# Mutants of a nanobody against a YCII-related protein

The target is a YCII-related domain-containing protein from Exiguobacterium.

Target sequence: MMFLVTGYFNADKMNEKTDLEIDQIMATCEPYLQELYASEQVLMDMGLEASMKQLKRESHQISITDGPVTESKEVMGSAFVIEALDMEDAVRIASIHPTTQVPEAEALGWRLEIRPVHYYRERE

Starting nanobody, numbered sequentially along the chain: QVQLVESGGGSVQAGGSLRLSCAASGSTLGILSYGWFRQAPGKEREGVAALRLWPGRRYYADSVKGRFTVSLDNAKNTVYLQMNSLKPEDTALYYCAASKTGLIEDISPDEVDYWGQGTQVTVSA

Modelled complex:
């Protein structure tokens, strides 16, 4: 079975850190990322830039904005696809990710969401 | 195992431009950074540019800042080095590199896990 895992962070908390501080935190994450990849259960991994556009239908027209103002200030920063036996196995694999392993993740508001994929297609 | 194959080297006059390509193949999922290094005759191999994937950042040696740009084409698993305003001192054998670590700020060759075979760049006065 395939599962989409999406990773989020708190923009305000991340912006309180300097680039050097962020780079140092990310270096502590590298061993956990290597363990996750070594499972051979990750099929795809994407890092996302902060820039985004929101498109929706409003008042019978297309509305395009750079993003909603939200109280949570959450930003999606990553997405990866895993192959797992079931949701319990998907949780086990995703728990290897730095988001659940490094102390800084809590302070920076990092979290993961796991969703089963009910169909998958790619252009060949 | 990761294989890196460089292309795009050649000869150019000072002030010219070249674009180097590095096609990555094999098991690239665990790669956390790509880099470009160069080695001139009689000198040590030095870091030129690096692309860190987590977080997404680009680093450049002071000697090439503003002239060189590193980038990744995700669809082709290909890393580029765009070299503009080339100088004779840029003459070197250029190597593509990949690492399972971040290759941060000092662009150290000791952290490289995979090397390409190199492509020659020659800049004439």
């Amino acid at each position: 079975m395939m599962f989409l895992v999406t990773g989020y962070f708190n923009a305000d908390k991340m912006n309180e850190k300097t680039d050097l501080e962020i780079d140092q935190i990310m270096a502590t994450c590298e061993p956990y990322l290597q363990e996750l990849y070594a499972s051979e259960q990750v099929l795809m991994d994407m890092g996302l830039e902060a820039s985004m556009k929101q498109l929706k239908r409003e008042s019978h027209q297309i509305s395009i904005t750079d993003g909603p103002v939200t109280e949570s200030k959450e930003v999606m920063g990553s997405a990866f696809v895993i192959e797992a036996l079931d949701m319990e196995d998907a949780v086990r694999i995703a728990s290897i990710h730095p988001t659940t392993q490094v102390p800084e993740a809590e302070a920076l508001g990092w979290r993961l969401e796991i969703r089963p994929v009910h169909y998958y297609r790619e252009r060949e | 195992q990761v294989q890196l194959v460089e292309s795009g080297g050649g000869s150019v006059q000072a002030g010219g431009s070249l674009r180097l390509s590095c096609a990555a193949s094999g098991s690239t999922l665990g790669i956390l950074s790509y880099g470009w290094f160069r080695q001139a005759p009689g000198k040590e191999r030095e870091g030129v540019a690096a692309l860190r994937l987590w977080p997404g950042r680009r680093y450049y040696a002071d000697s090439v800042k503003g002239r060189f740009t590193v980038s990744l084409d995700n669809a082709k698993n290909t890393v580029y080095l765009q070299m503009n305003s080339l100088k004779p001192e840029d003459t070197a054998l250029y190597y593509c590199a990949a690492s399972k670590t971040g290759l941060i700020e000092d662009i150290s060759p000791d952290e490289v896990d995979y090397w390409g075979q190199g492509t020659q760049v020659t800049v004439s006065a």

All structures and outcomes here are computed rather than measured, so real binding may differ.

## 1. Leu29 to tyrosine

The nanobody's Leu29, in CDR1, rests against the target's Tyr37 and Val42. What happens with tyrosine in place of Leu29?

Predicted binding is much weaker, so the starting design remains the template, the best design so far. The mutant has no reliable modelled position on the target. A larger ring with a polar tip may fit this hydrophobic patch poorly.

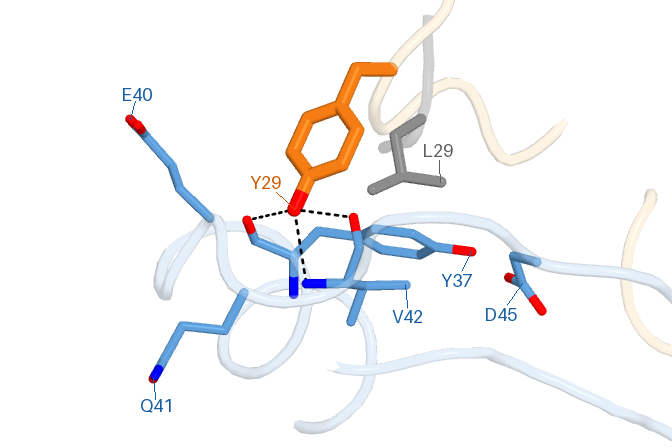
Tyrosine (orange) in place of Leu29 (gray), with target residues including Tyr37 and Val42 in blue. Only one of the repeated predictions is pictured each time, with dashes for its possible hydrogen bonds; the text follows the consensus of the predictions, so the two can differ.

## 2. Gly30 to alanine

Gly30 of CDR1 makes a backbone hydrogen bond to the target's Gln34. How does alanine in place of Gly30 fare?

The predicted effect is strongly negative, and the template is unchanged. No convincing complex emerges. Possibly even a methyl group crowds this spot, or the loop needs a backbone shape that glycine adopts most easily.

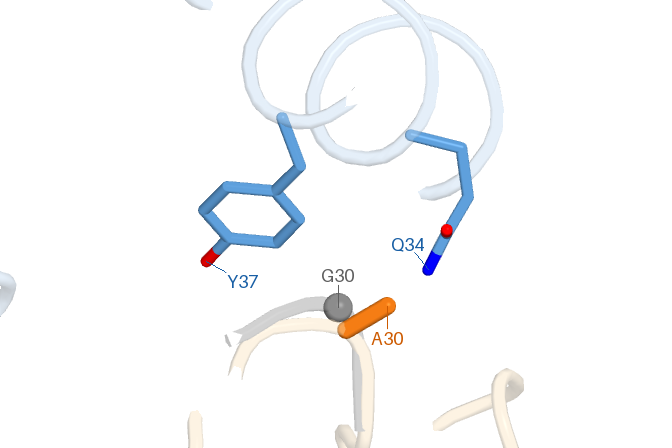
Alanine in place of Gly30, with target Gln34 and Tyr37.

## 3. Gly30 to arginine

What about arginine in place of Gly30, the same nanobody residue that bonds to target Gln34?

This mutant has far weaker predicted binding and is set aside. Its placement is uncertain. Since alanine also fares badly, the likelier cause is the loss of glycine rather than the added charge.

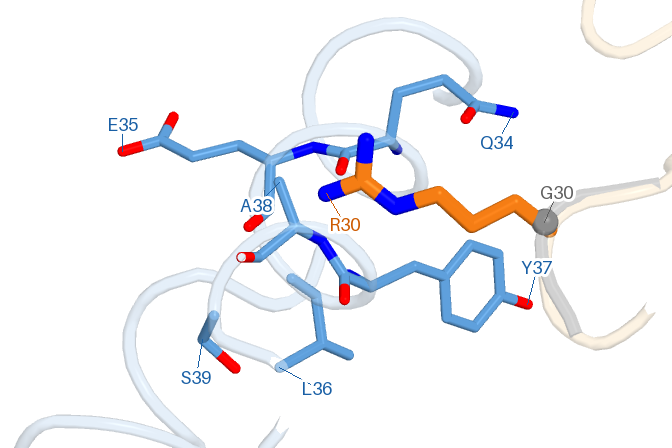
Arginine in place of Gly30, overlaid on the template's pose, with target residues Gln34 through Ser39.

## 4. Lys100 to aspartate

In CDR3, Lys100 forms a backbone hydrogen bond to the target's Gln34. What does aspartate in place of Lys100 do?

It makes predicted binding much weaker, so lysine stays. The complex is too uncertain to read, and a backbone bond alone does not explain the loss. The new negative charge may be repelled by the target's Glu30, or it may reshape the loop.

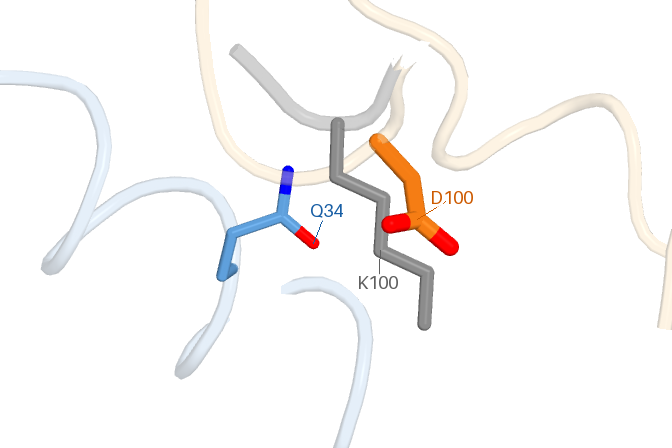
Aspartate in place of Lys100, overlaid on the template's pose, with target Gln34.

## 5. Gly102 to histidine

Gly102 of CDR3 has a backbone hydrogen bond to Glu30, on a target helix. What follows from histidine in place of Gly102?

Predicted binding is stronger, and this mutant becomes the template. His102 keeps the backbone bond, adds another hydrogen bond to Glu30, and lies against target Met26 and Glu30. Its ring plausibly covers surface that glycine leaves bare.

Elsewhere, the nanobody's Trp54 gains contact with target Gly47 and Gly77, including a hydrogen bond to the Gly77 backbone. The nanobody's Leu32 leaves target Glu30, while its Arg52 loses a salt bridge to Glu30 and a hydrogen bond to the backbone of target Asp23. This wider shift may also contribute.

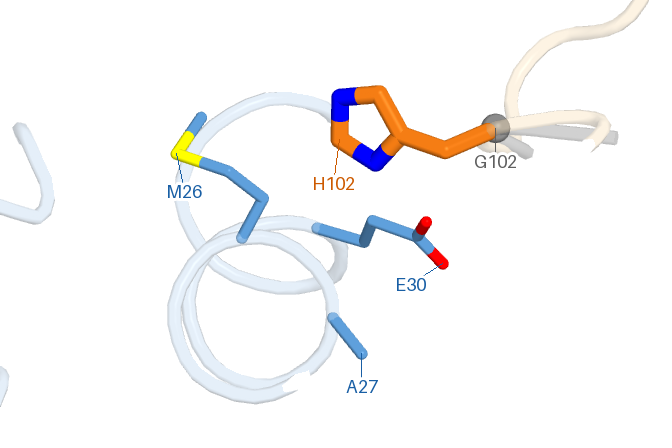
Histidine in place of Gly102, with target Met26, Ala27 and Glu30.

## 6. Arg52 to phenylalanine

Arg52, in CDR2, forms a salt bridge with the target's Asp23. How does the design respond to phenylalanine in place of Arg52?

The replacement has a large negative predicted effect and is dropped. The nanobody cannot be placed with confidence. An uncharged ring cannot pair with aspartate, which probably accounts for some of the loss.

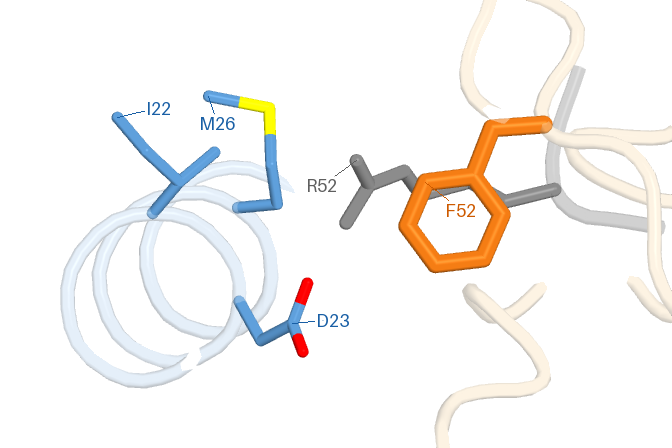
Phenylalanine in place of Arg52, with target Ile22, Asp23 and Met26.

## 7. Leu32 to serine

In the current template, Leu32 of CDR1 sits against the target's Leu33. What is the effect of serine in place of Leu32?

Predicted binding becomes far weaker, and leucine is retained. No dependable binding arrangement appears. Small, polar serine presumably cannot supply the hydrophobic contact that the two leucines share.

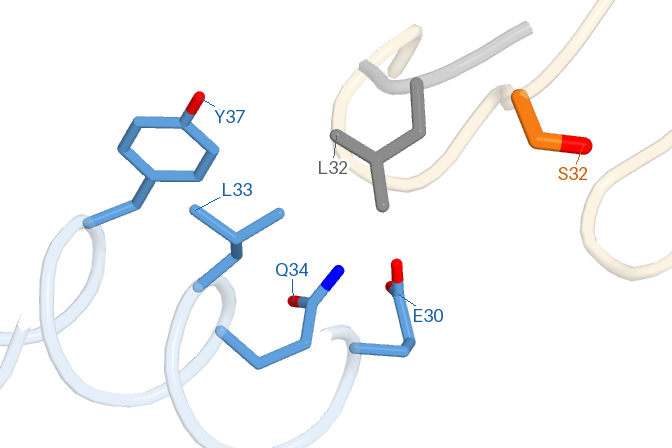
Serine in place of Leu32, with target Glu30, Leu33, Gln34 and Tyr37.

## 8. Gly30 to phenylalanine

The nanobody's Gly30 now only grazes target Gln34 and Tyr37. What comes of phenylalanine in place of Gly30?

The predicted effect is strongly negative, leaving the template as it is. The model gives no trustworthy complex. Although a ring could in principle stack on Tyr37, the position seems to need glycine's small size or flexibility.

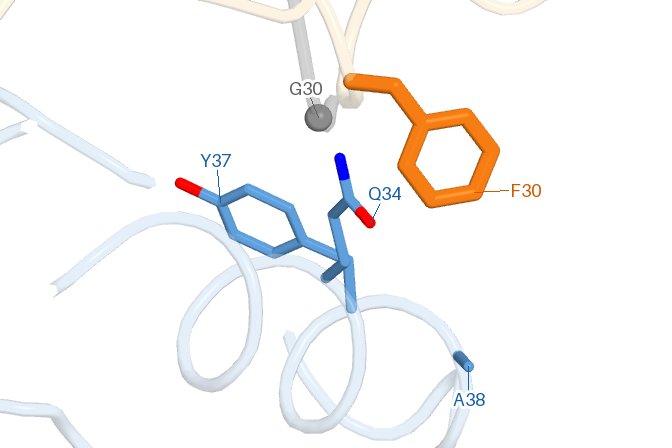
Phenylalanine in place of Gly30, with target Gln34, Tyr37 and Ala38.

## 9. His102 to lysine

The nanobody's His102 touches target Met26 and Glu30 and hydrogen-bonds to the latter. How does lysine in place of His102 compare?

Much weaker binding is predicted, so histidine stays. The mutant's contacts cannot be assigned reliably. Lysine might attract Glu30, but a compact ring apparently suits this helix surface better than a flexible, charged chain.

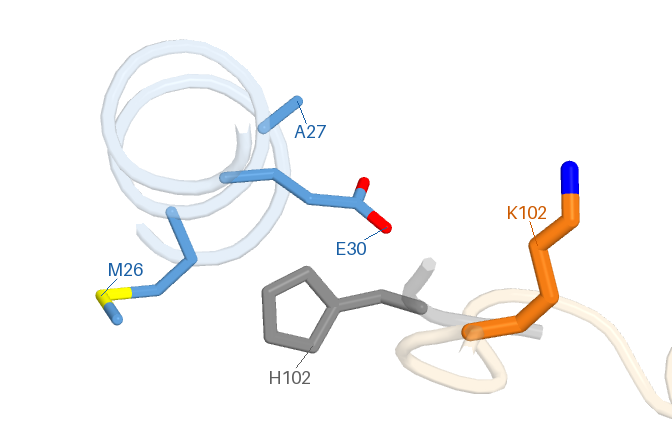
Lysine in place of His102, with target Met26, Ala27 and Glu30.

## 10. Gly30 to leucine

Gly30 of the nanobody still makes only faint contact with target Gln34 and Tyr37. What does leucine in place of Gly30 bring?

Predicted binding is far weaker, and glycine is kept. The bound position is again unresolved. Small, charged, aromatic and aliphatic replacements all fare badly, which suggests a limit set by space or backbone shape.

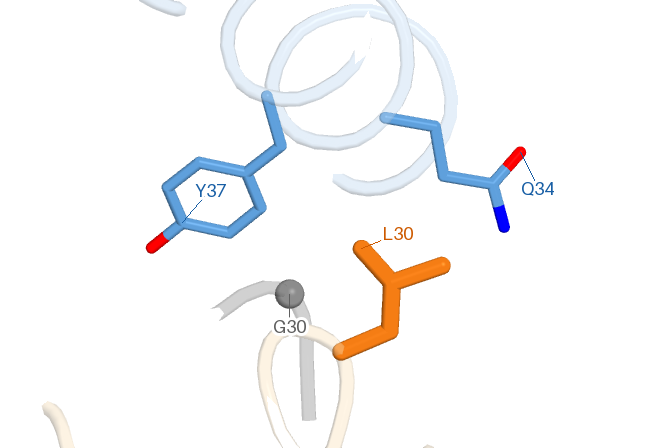
Leucine in place of Gly30, with target Gln34 and Tyr37.

## 11. Thr101 to serine

Thr101, in CDR3, leans on the target's Glu30. What happens with serine in place of Thr101?

The predicted effect is positive, and the new template carries Ser101 along with His102. Serine hydrogen-bonds to target Glu30 and Gln34, perhaps because removing threonine's methyl group lets the hydroxyl turn toward them.

The nanobody's Leu29 also gains contact with target Leu43. Meanwhile, its His102 gives up packing and a hydrogen bond with Glu30, and its Arg57 loses a hydrogen bond to the backbone of target Asp19.

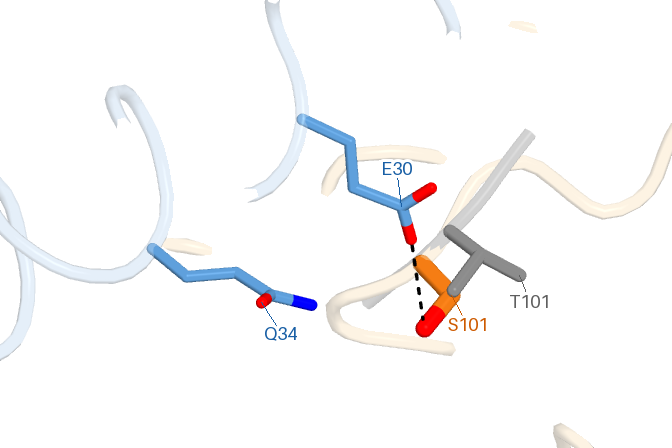
Serine in place of Thr101, with target Glu30 and Gln34.

## 12. Leu29 to isoleucine

The nanobody's Leu29 now lies along target Val42, Leu43, Met44 and Asp45. How does isoleucine in place of Leu29 fare?

Stronger binding is predicted, and Ile29 joins the template. It keeps target Val42 and Leu43, leaves Met44 and Asp45, and reaches Tyr37, which the nanobody's Leu32 now touches too. Isoleucine's branching may fit the patch more snugly, without the bulk or polarity of tyrosine.

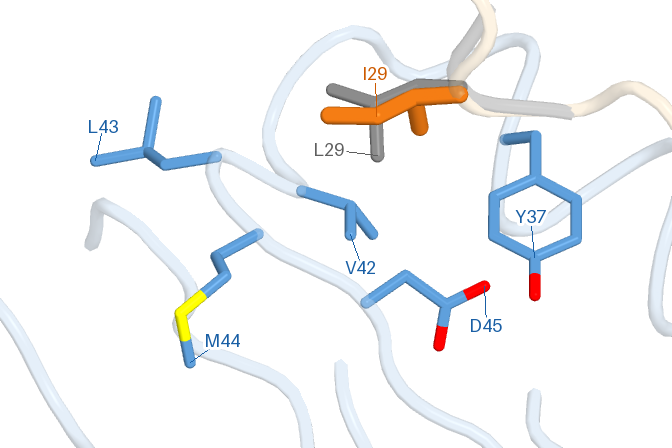
Isoleucine in place of Leu29, with target Tyr37 and Val42 through Asp45.

## 13. Trp54 to valine

Trp54 of CDR2 covers target Gly47, Leu48 and Gly77 and hydrogen-bonds to the Gly77 backbone. What does valine in place of Trp54 do?

Its predicted effect is large and negative, so tryptophan remains. No well-defined complex is found. Strand glycines leave room for a broad ring, and valine is probably too small to fill it. Its side chain also cannot donate a hydrogen bond.

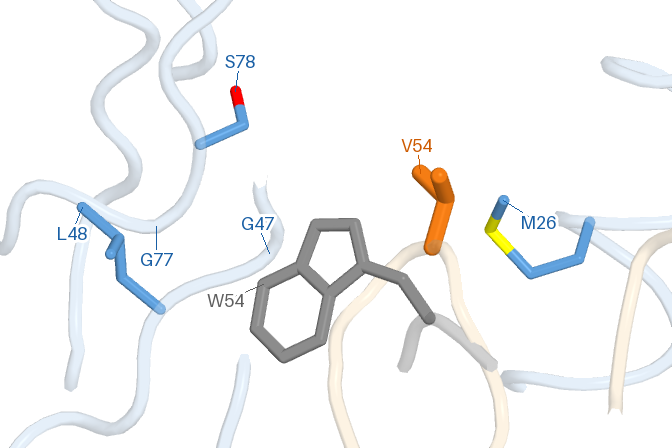
Valine in place of Trp54, with target residues including Gly47, Leu48 and Gly77.

## 14. Tyr59 to phenylalanine

Tyr59 of CDR2 both touches and hydrogen-bonds to the target's Asp23. What results from phenylalanine in place of Tyr59?

Predicted binding is about the same, and the template keeps tyrosine. Phe59 still rests on Asp23 without the hydrogen bond. The hydroxyl therefore seems to add little, perhaps because the nanobody's arginines already engage that aspartate.

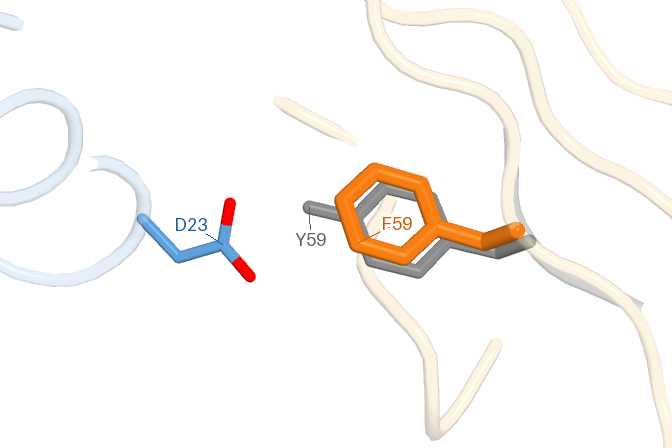
Phenylalanine in place of Tyr59, with target Asp23.

## 15. Arg52 to glycine

The nanobody's Arg52 forms its salt bridge with target Asp23 and now also contacts Met26. What is the effect of glycine in place of Arg52?

Predicted binding is much weaker, and the replacement is not kept. Gly52 makes no consistent contact with the target. The nanobody's Trp54 shifts from target Gly47 and Leu48 to Met26, Leu33 and His97, and its Leu32 loses target Tyr37. Together with the phenylalanine result, this suggests that arginine's charge and reach help hold the interface in position.

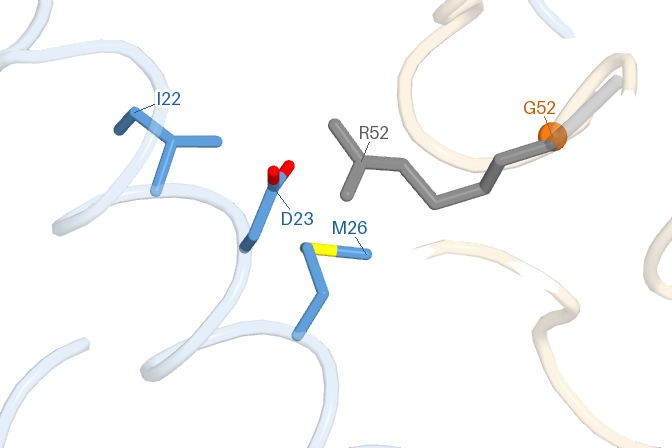
Glycine in place of Arg52, with target Ile22, Asp23 and Met26.

## The final design

The best design is the mutant from trial 12, which combines Ile29, Ser101 and His102. Its predicted binding is far stronger than the starting nanobody's, and its interface is modelled with confidence.

Final sequence: QVQLVESGGGSVQAGGSLRLSCAASGSTIGILSYGWFRQAPGKEREGVAALRLWPGRRYYADSVKGRFTVSLDNAKNTVYLQMNSLKPEDTALYYCAASKSHLIEDISPDEVDYWGQGTQVTVSA

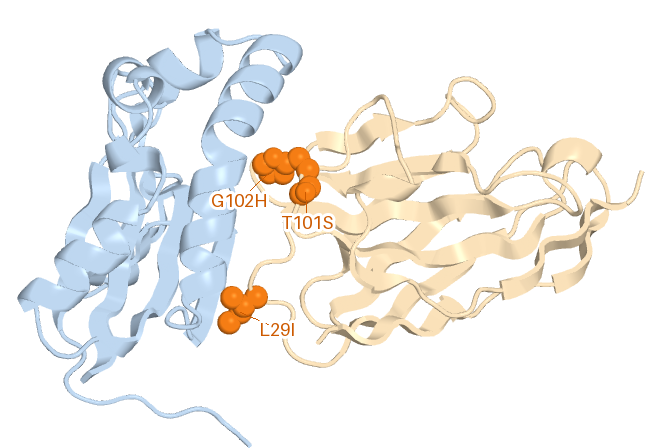
The final complex, with the target pale blue, the nanobody pale orange and the side chains that differ from the start as orange spheres.

## What this target wants from a binder

In CDR1, the predictions favor aliphatic side chains: Ile29 against target Tyr37, Val42 and Leu43, and Leu32 against target Leu33 and Tyr37. Between them, glycine is preferred at position 30 over every replacement tried.

In CDR2, they favor Arg52 paired with target Asp23, and the broad ring of Trp54 over target Gly47, Leu48 and Gly77. Either tyrosine or phenylalanine serves at position 59. The nanobody's Pro55 contacts target Met26, and its Arg57 meets target Asp19 and Asp23, but neither position is tested.

In CDR3, they favor keeping Lys100, a small hydroxyl side chain at 101 for target Glu30 and Gln34, and histidine at 102 against target Met26.

The predictions argue against giving the nanobody tyrosine at 29, a side chain at 30, aspartate at 100 or lysine at 102. They also disfavor shrinking its Leu32 or Trp54 and removing the charge of its Arg52.